# Side-chain changes in a minibinder against a TIGR01741 family protein

The target is a bacterial TIGR01741 family protein.

Target sequence: MTFEEKQSEMYNKIANEISGMIPVEWEKVYTIAYLDDEGGEVVFNYTKPGSDELNYYTDISRDYNISEKIFDDLWMNLYYLFMNLRDLFK

Starting minibinder: SGLIIRPYIIPVPALPPDITDEELKELIEELKEQFREQRKEERGGEENPVGQDAFEKQIEKMVKYIRERARQGDKSEYLIIIIEIEPDPEALLQ

Predicted starting complex, target first:
């Protein structure tokens, strides 16, 4: 796979992972990561259809009664996807 | 399919621990400009003000965090990755 194809694959995996973490209809997702070799932070926000109001990923587990362990496992998957994406640029 | 995904990759070089406030300000503005250029190009030359100010404030916050780490001996090169995701309007019509 080319570098561009590897990137595109990773962006799609990240988008699909985030989509699976949001248990309601959504319209836009904004995600940002800042990462070094030892890790870092990954966050995302989303909007509901017809609204520009930002909803924070940190509220999903509580608002929709999802097990904190299940949600944390999903977040770790997202984190590793971002770390893999970062590794393409090293 | 059905999603529009717009990625933005902003490398932050290792900062000298003695970087001045003026040098840091210049770096922050360079990184914001890189983001603006990538966002405009990714959106087909269209400017989109939605979220722009929030993204730029986050870039500034992250660079200031990296500076504080550099003062403590951190020599890492950080990567800022921003991704916008939205439904493809053509997919919604199908």
């Amino acid at each position: 796979m080319t570098f561009e194809e590897k990137q595109s694959e990773m962006y799609n995996k990240i988008a699909n992972e985030i989509s699976g973490m949001i248990p309601v209809e959504w319209e836009k997702v904004y995600t940002i990561a800042y990462l070094d070799d030892e890790g870092g932070e990954v966050v995302f926000n989303y909007t509901k259809p017809g609204s520009d109001e930002l909803n924070y990923y940190t509220d999903i587990s509580r608002d929709y009664n999802i097990s904190e362990k299940i949600f944390d496992d999903l977040w770790m998957n997202l984190y590793y996807l971002f770390m893999n994406l970062r590794d393409l640029f090293k | 399919s059905g999603l529009i995904i717009r990625p933005y990759i902003i490398p932050v070089p290792a900062l000298p621990p003695d970087i001045t406030d003026e040098e840091l300000k210049e770096l922050i503005e360079e990184l914001k400009e890189q983001f603006r250029e990538q966002r405009k190009e990714e959106r087909g030359g269209e400017e989109n003000p939605v979220g722009q100010d929030a993204f730029e404030k986050q870039i500034e916050k992250m660079v200031k965090y990296i500076r504080e780490r550099a003062r403590q001996g951190d020599k890492s090169e950080y990567l800022i990755i921003i991704i916008e995701i939205e439904p493809d309007p053509e997919a919604l019509l199908q």

All structures and effects described here come from computation, not from experiment.

## Step 1. Q to L at position 58

Does the variant with Q to L at position 58 bind the target more tightly than the running best, here the starting design?

Result: No, it is predicted to bind just as tightly. In the binder's second helix, Q58 rests against target I32, and L58 does the same. A fully nonpolar side chain seems a natural partner for isoleucine, but glutamine's methylene groups may already supply enough contact. Q58 stays.

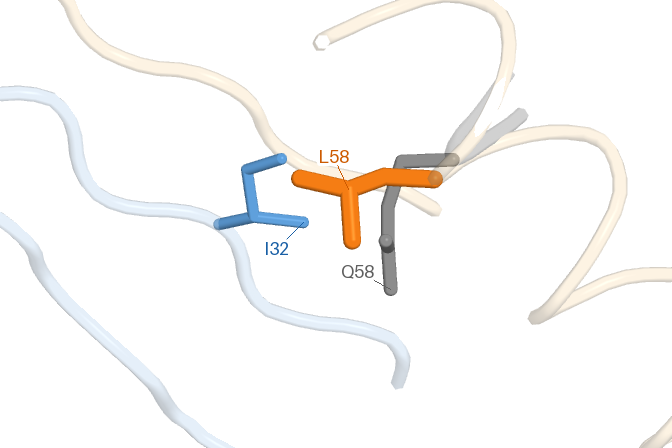
Q to L at position 58, with the old side chain in gray, the new one in orange and target I32 in blue. Throughout, dashed lines are the polar contacts of just the one model drawn; the text goes by what most predictions agree on, which may be fewer bonds.

## Step 2. E to Q at position 77

Is it true, as a colleague thinks, that E to Q at position 77 makes binding poorer?

Result: No, predicted binding is comparable. This binder loop residue hydrogen-bonds to target R86 through its backbone, both before and after the change. That bond needs no side-chain charge, which may be why neutralizing the acid matters little. E77 stays.

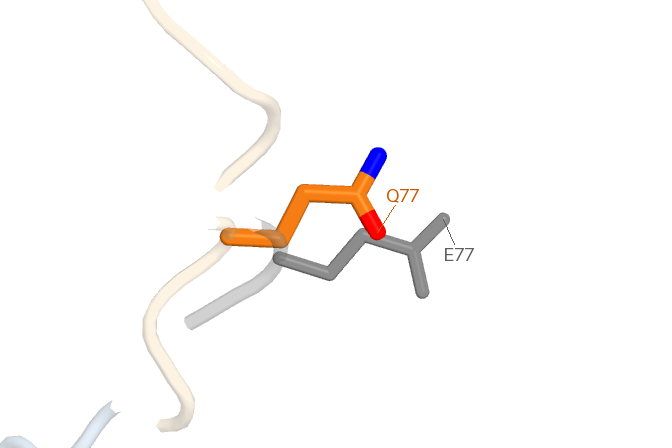
E to Q at position 77, with no target residue near enough to draw.

## Step 3. I to V at position 9

Is I to V at position 9 tolerated without loss of affinity?

Result: Yes, with computed affinity about the same. I9, in the binder's first strand, lies against target F89. Valine is one carbon smaller but is also β-branched and well suited to a strand, and it still reaches the ring. The running best keeps I9.

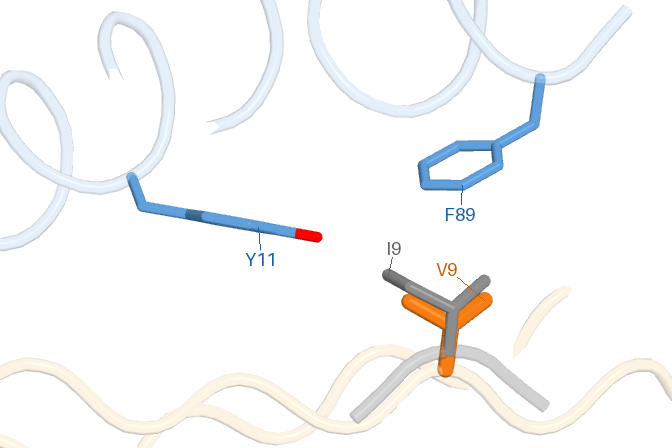
I to V at position 9, with target Y11 and F89.

## Step 4. L to I at position 79

Is L to I at position 79 expected to enhance or reduce affinity?

Result: It is expected to do neither. In the binder's second strand, either isomer pairs its backbone with target L35 and sets its side chain against target R86 and F89. Elsewhere, binder V50 meets target Y30 and binder E86 meets target K28, without evident benefit. L79 stays.

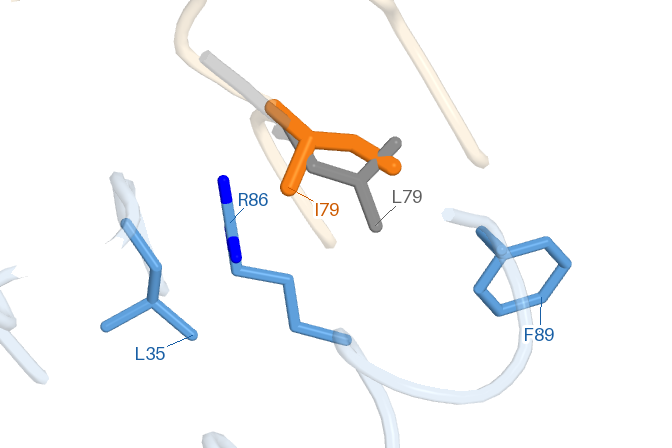
L to I at position 79, with target L35, R86 and F89.

## Step 5. F to L at position 55

Does the variant with F to L at position 55 bind more tightly than the running best?

Result: Yes, it is predicted to bind more tightly. Both residues touch target Y30 from the binder's second helix, so the contacts alone do not explain the gain. Leucine is smaller and generally favors helices more than phenylalanine does, and it may fit more easily beside the tyrosine. This variant becomes the running best.

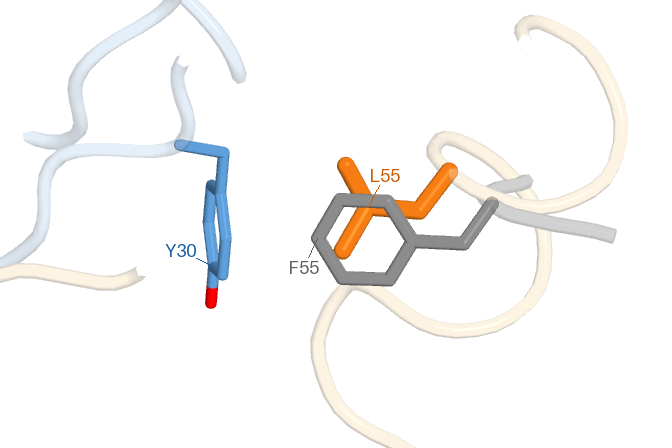
F to L at position 55, beside target Y30.

## Step 6. I to W at position 80

A colleague thinks that I to W at position 80 weakens binding. Is that so?

Result: Yes, the prediction agrees. I80, in the binder's second strand, contacts target I32, whereas W80 contacts target Y34. The binder's second helix changes partners too: M62 loses target I32 and Y65 loses target Y34, while L55 gains target I32 and Q58 gains a backbone hydrogen bond to target Y34. The bulky indole probably disturbs how helix and strand fit together on the target. I80 stays.

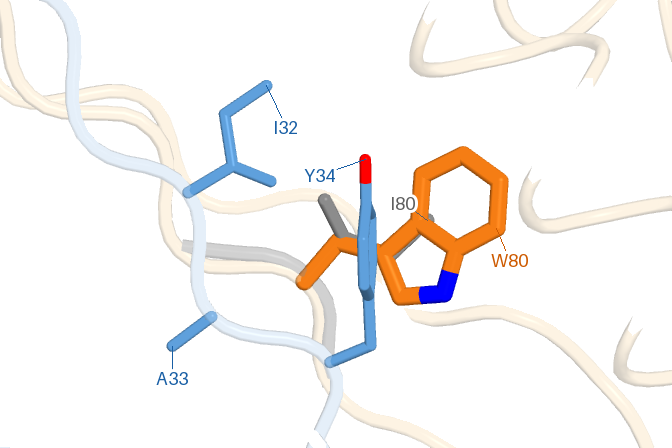
I to W at position 80, with target I32, A33 and Y34.

## Step 7. Y to H at position 78

Can the binder take Y to H at position 78 without losing affinity?

Result: Yes, modelled affinity is essentially unchanged. In the binder's second strand, Y78 lies along target Y34, L35 and D36 and hydrogen-bonds to the last. The smaller histidine only touches that aspartate. Binder S76 also loses target D36, and binder I81 loses target R86. New contacts may compensate, from binder V50, L55 and Q58 to target Y30, I32 and V43, respectively. Y78 is retained.

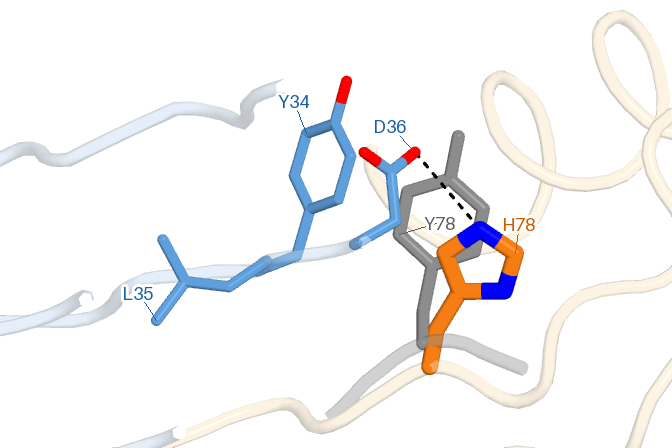
Y to H at position 78, with target Y34, L35 and D36.

## Step 8. E to M at position 84

Should E to M at position 84 be expected to raise or lower affinity?

Result: It is expected to lower it. E84 leans on target Y30 from the binder's second strand, and so does methionine, leaving the loss unexplained by contacts. One possibility is that an acid suits the surroundings better, since target K28 lies on the same strand as that tyrosine. E84 stays.

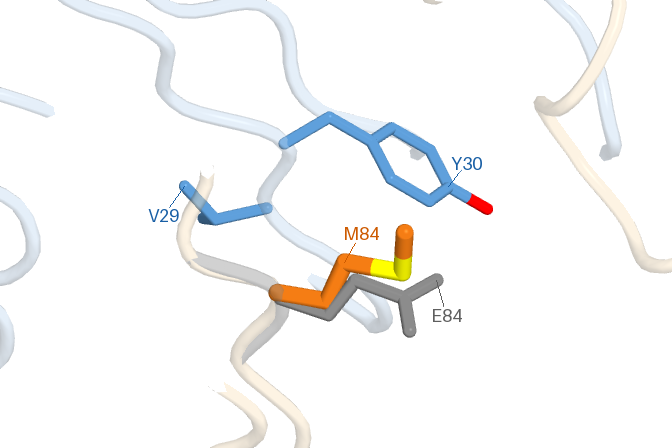
E to M at position 84, with target V29 and Y30.

## Step 9. P to M at position 7

Does P to M at position 7 give tighter binding than the running best has?

Result: No, binding is predicted to be about as tight. P7, in the binder's first strand, touches target Y11, and the longer methionine also reaches target Q7, L85 and F89. The binder's second helix gains contacts as well. However, binder I5 loses target A15 and binder E86 loses its salt bridge to target K28, so gains and losses may cancel. P7 stays.

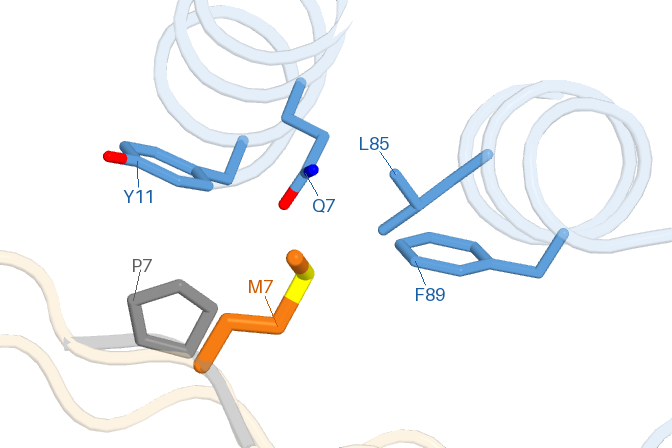
P to M at position 7, with target Q7, Y11, L85 and F89.

## Step 10. Y to D at position 65

Is a colleague correct that Y to D at position 65 makes binding poorer?

Result: No, the variant is predicted to bind more strongly. Position 65, in the binder's second helix, touches target Y34 with either side chain. With aspartate present, binder R69 also settles against that tyrosine and hydrogen-bonds to it, and binder L3 gains target A15. Removing the ring may make room for the arginine, and an acid one helical turn away may help hold it in place. The change joins L55 in the running best.

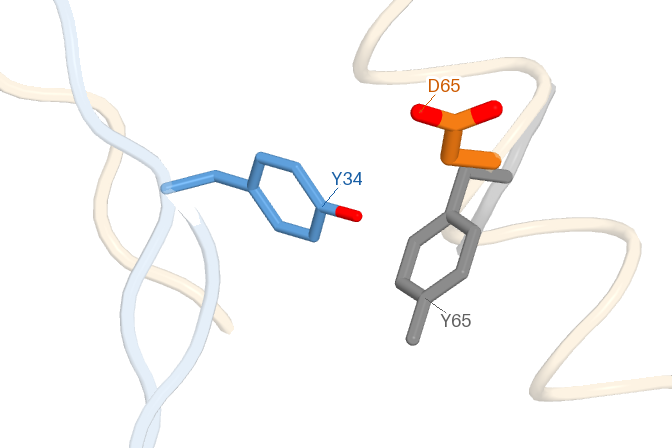
Y to D at position 65, beside target Y34.

## Step 11. K to E at position 64

Is K to E at position 64 tolerated without loss of affinity?

Result: Yes, predicted affinity holds steady. Neither residue makes a lasting contact with the target from this spot in the binder's second helix, which probably explains why reversing the charge does little. Binder L3 loses target A15 at no apparent cost. K64 stays.

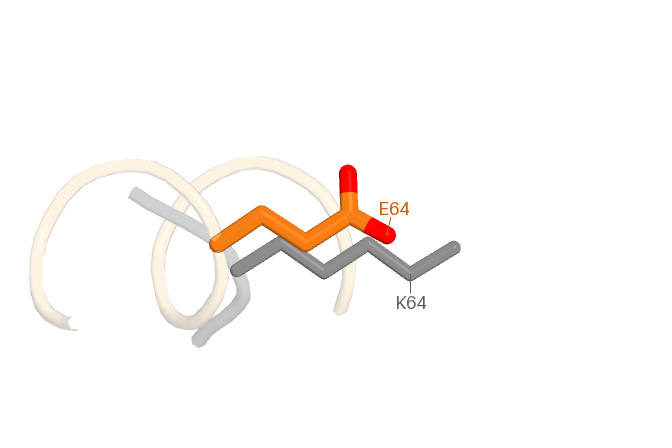
K to E at position 64, with no target residue near enough to show.

## Step 12. S to Y at position 76

Is S to Y at position 76 expected to be affinity-enhancing or affinity-reducing?

Result: It is expected to be reducing. S76, in a binder loop, sits against target D36 and hydrogen-bonds to it. Tyrosine still touches that aspartate but moves its hydrogen bond to target E38, and binder D65 loses target Y34. Both side chains carry a hydroxyl, but the short serine seems to place it better for this acidic loop. S76 stays.

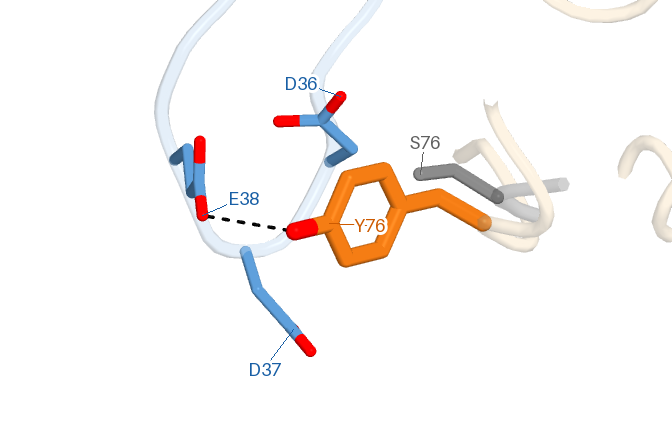
S to Y at position 76, with target D36, D37 and E38.

## Step 13. Q to E at position 58

Does the variant with Q to E at position 58 bind more tightly than the running best?

Result: No, just as tightly in the prediction. Binder Q58 now touches target I32 and V43, and glutamate keeps only the former. Together with step 1, this suggests that the helix position accepts nonpolar, amide or acidic side chains that reach target I32. Q58 remains.

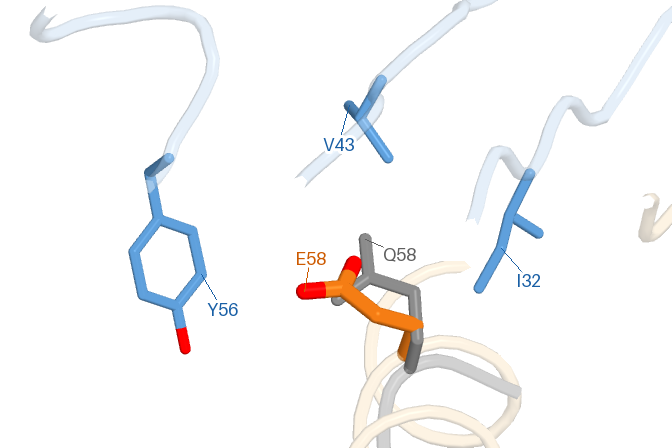
Q to E at position 58, with target I32, V43 and Y56.

## Step 14. L to Y at position 79

Does L to Y at position 79 weaken binding, as a colleague suspects?

Result: Yes, computed binding is weaker. Tyrosine keeps the backbone pairing with target L35 and the contacts with target R86 and F89, and even adds a hydrogen bond to the backbone of the latter. Binder L3 loses target A15, but that was harmless in step 11, so the contacts offer no clear cause. Since isoleucine was tolerated, this strand position may prefer a compact aliphatic group to a large ring. L79 stays.

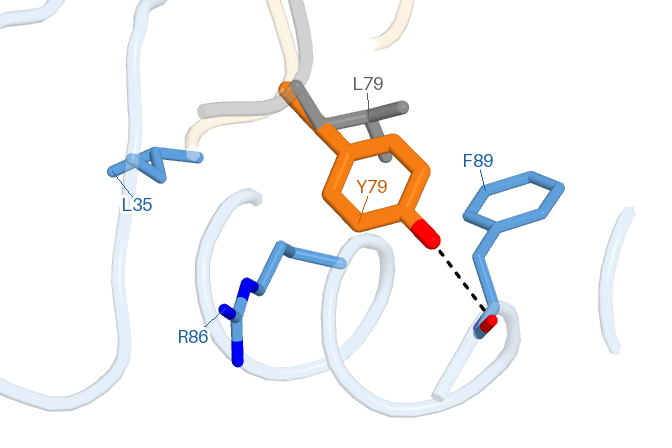
L to Y at position 79, with target L35, R86 and F89.

## Step 15. P to E at position 11

Does the binder tolerate P to E at position 11 without losing affinity?

Result: Yes, computed affinity is much the same. This position in the binder's first strand has no persistent target partner before or after. Exchanging a rigid ring for a flexible acid apparently matters little outside the contact surface. P11 stays.

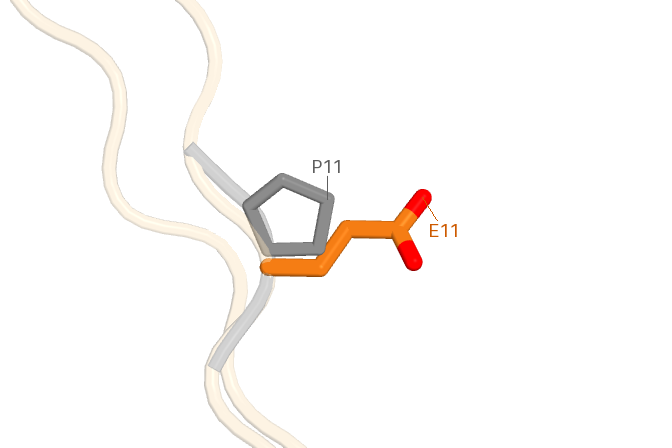
P to E at position 11, with no target residue close enough to appear.

## Step 16. I to S at position 5

Is I to S at position 5 expected to strengthen or weaken binding?

Result: It is expected to weaken it. From the binder's first strand, I5 covers Y11, N12 and A15 on a target helix, while serine reaches only the tyrosine. Binder I81 also loses target L85, and binder I83 loses target Y11. A small polar residue probably leaves a gap in the hydrophobic cluster that both binder strands form with the target. I5 stays.

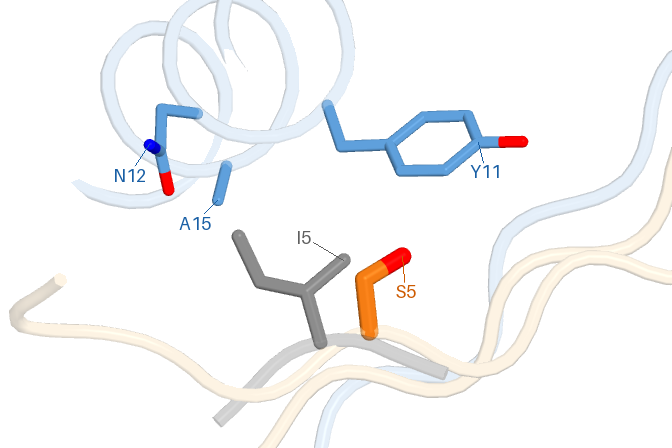
I to S at position 5, with target Y11, N12 and A15.

## Step 17. N to D at position 48

Does the variant with N to D at position 48 bind more tightly than the running best?

Result: Yes, tighter binding is predicted. N48, in a binder loop, has no steady partner on the target. Aspartate is nearly the same shape but charged, and it forms a salt bridge with target K28 and a hydrogen bond to target Y30. Binder E86 gives up its own salt bridge to that lysine, but the new anchor for the loop appears to outweigh the loss. D48 is carried forward with L55 and D65.

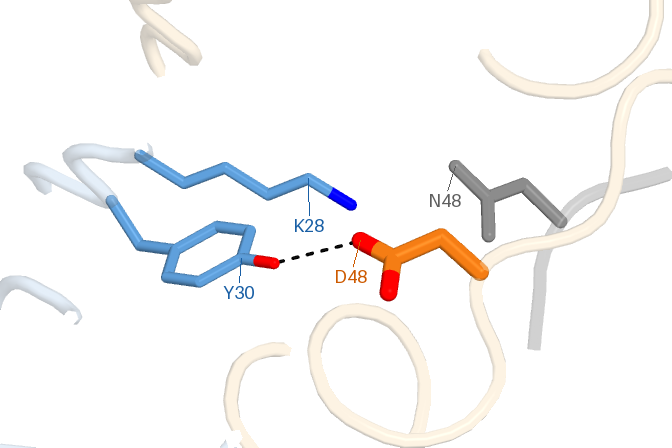
N to D at position 48, with target K28 and Y30.

## Step 18. I to V at position 83

A colleague expects poorer binding from I to V at position 83. Is that borne out?

Result: No, modelled binding is comparable. In the binder's second strand, valine keeps the backbone pairing with target T31 and the packing against target T31 and F82. It no longer reaches target Y11 and I14, so isoleucine's extra carbon seems dispensable here. The running best keeps I83.

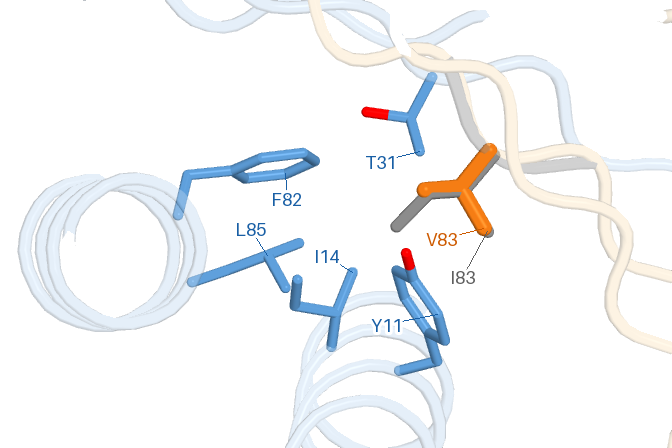
I to V at position 83, with target Y11, I14, T31, F82 and L85.

## Step 19. I to Q at position 85

Is I to Q at position 85 tolerated without loss of affinity?

Result: No, affinity is predicted to fall. I85, in the binder's second strand, nestles among target A15, W26 and V29 and pairs its backbone with that valine. With glutamine the binder sits differently, and the residue touches target W26 and pairs with target E27 instead. The polar amide probably suits the hydrophobic patch poorly, though the shifted pose makes a purely local explanation uncertain. I85 stays.

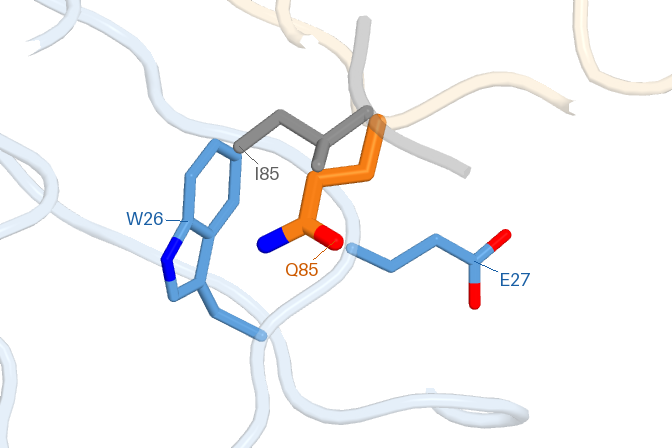
I to Q at position 85, with the old binder laid onto the new pose beside target W26 and E27.

## What this target wants from a binder

The overall best design carries F to L at position 55, Y to D at position 65 and N to D at position 48. It is predicted to bind far better than the starting design, with a confidently modelled interface.

Final sequence: SGLIIRPYIIPVPALPPDITDEELKELIEELKEQFREQRKEERGGEEDPVGQDALEKQIEKMVKDIRERARQGDKSEYLIIIIEIEPDPEALLQ

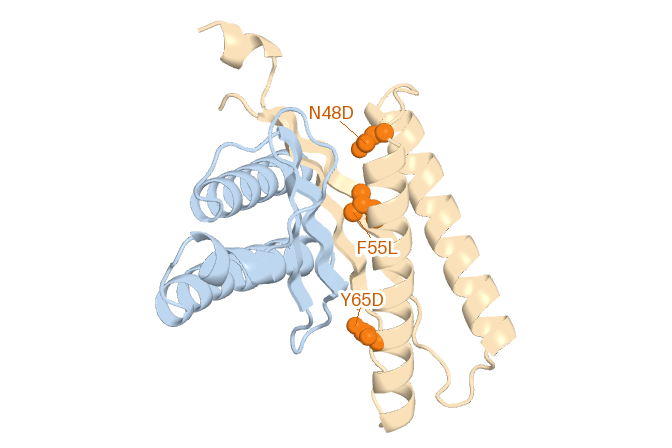
The final complex, with the target in pale blue, the binder in pale orange and the side chains that differ from the start as orange spheres.

The predictions favor a binder strand that extends the target's sheet, with binder positions 79, 81, 83 and 85 pairing with the backbone of target L35, A33, T31 and V29. Their branched aliphatic side chains, together with binder I5, pack against the target's helices. Conservative aliphatic changes are tolerated at binder positions 9, 79 and 83.

Around this core, the predictions favor an acid at binder position 48 for target K28 and Y30, and leucine over phenylalanine at 55. They also favor aspartate at 65, with binder R69 engaging target Y34. Binder positions 7, 11, 58, 64, 77 and 78 accept the changes tried without gaining from them.

The predictions argue against polar replacements for binder I5 and I85, large aromatic side chains at 76, 79 and 80, and methionine in place of binder E84.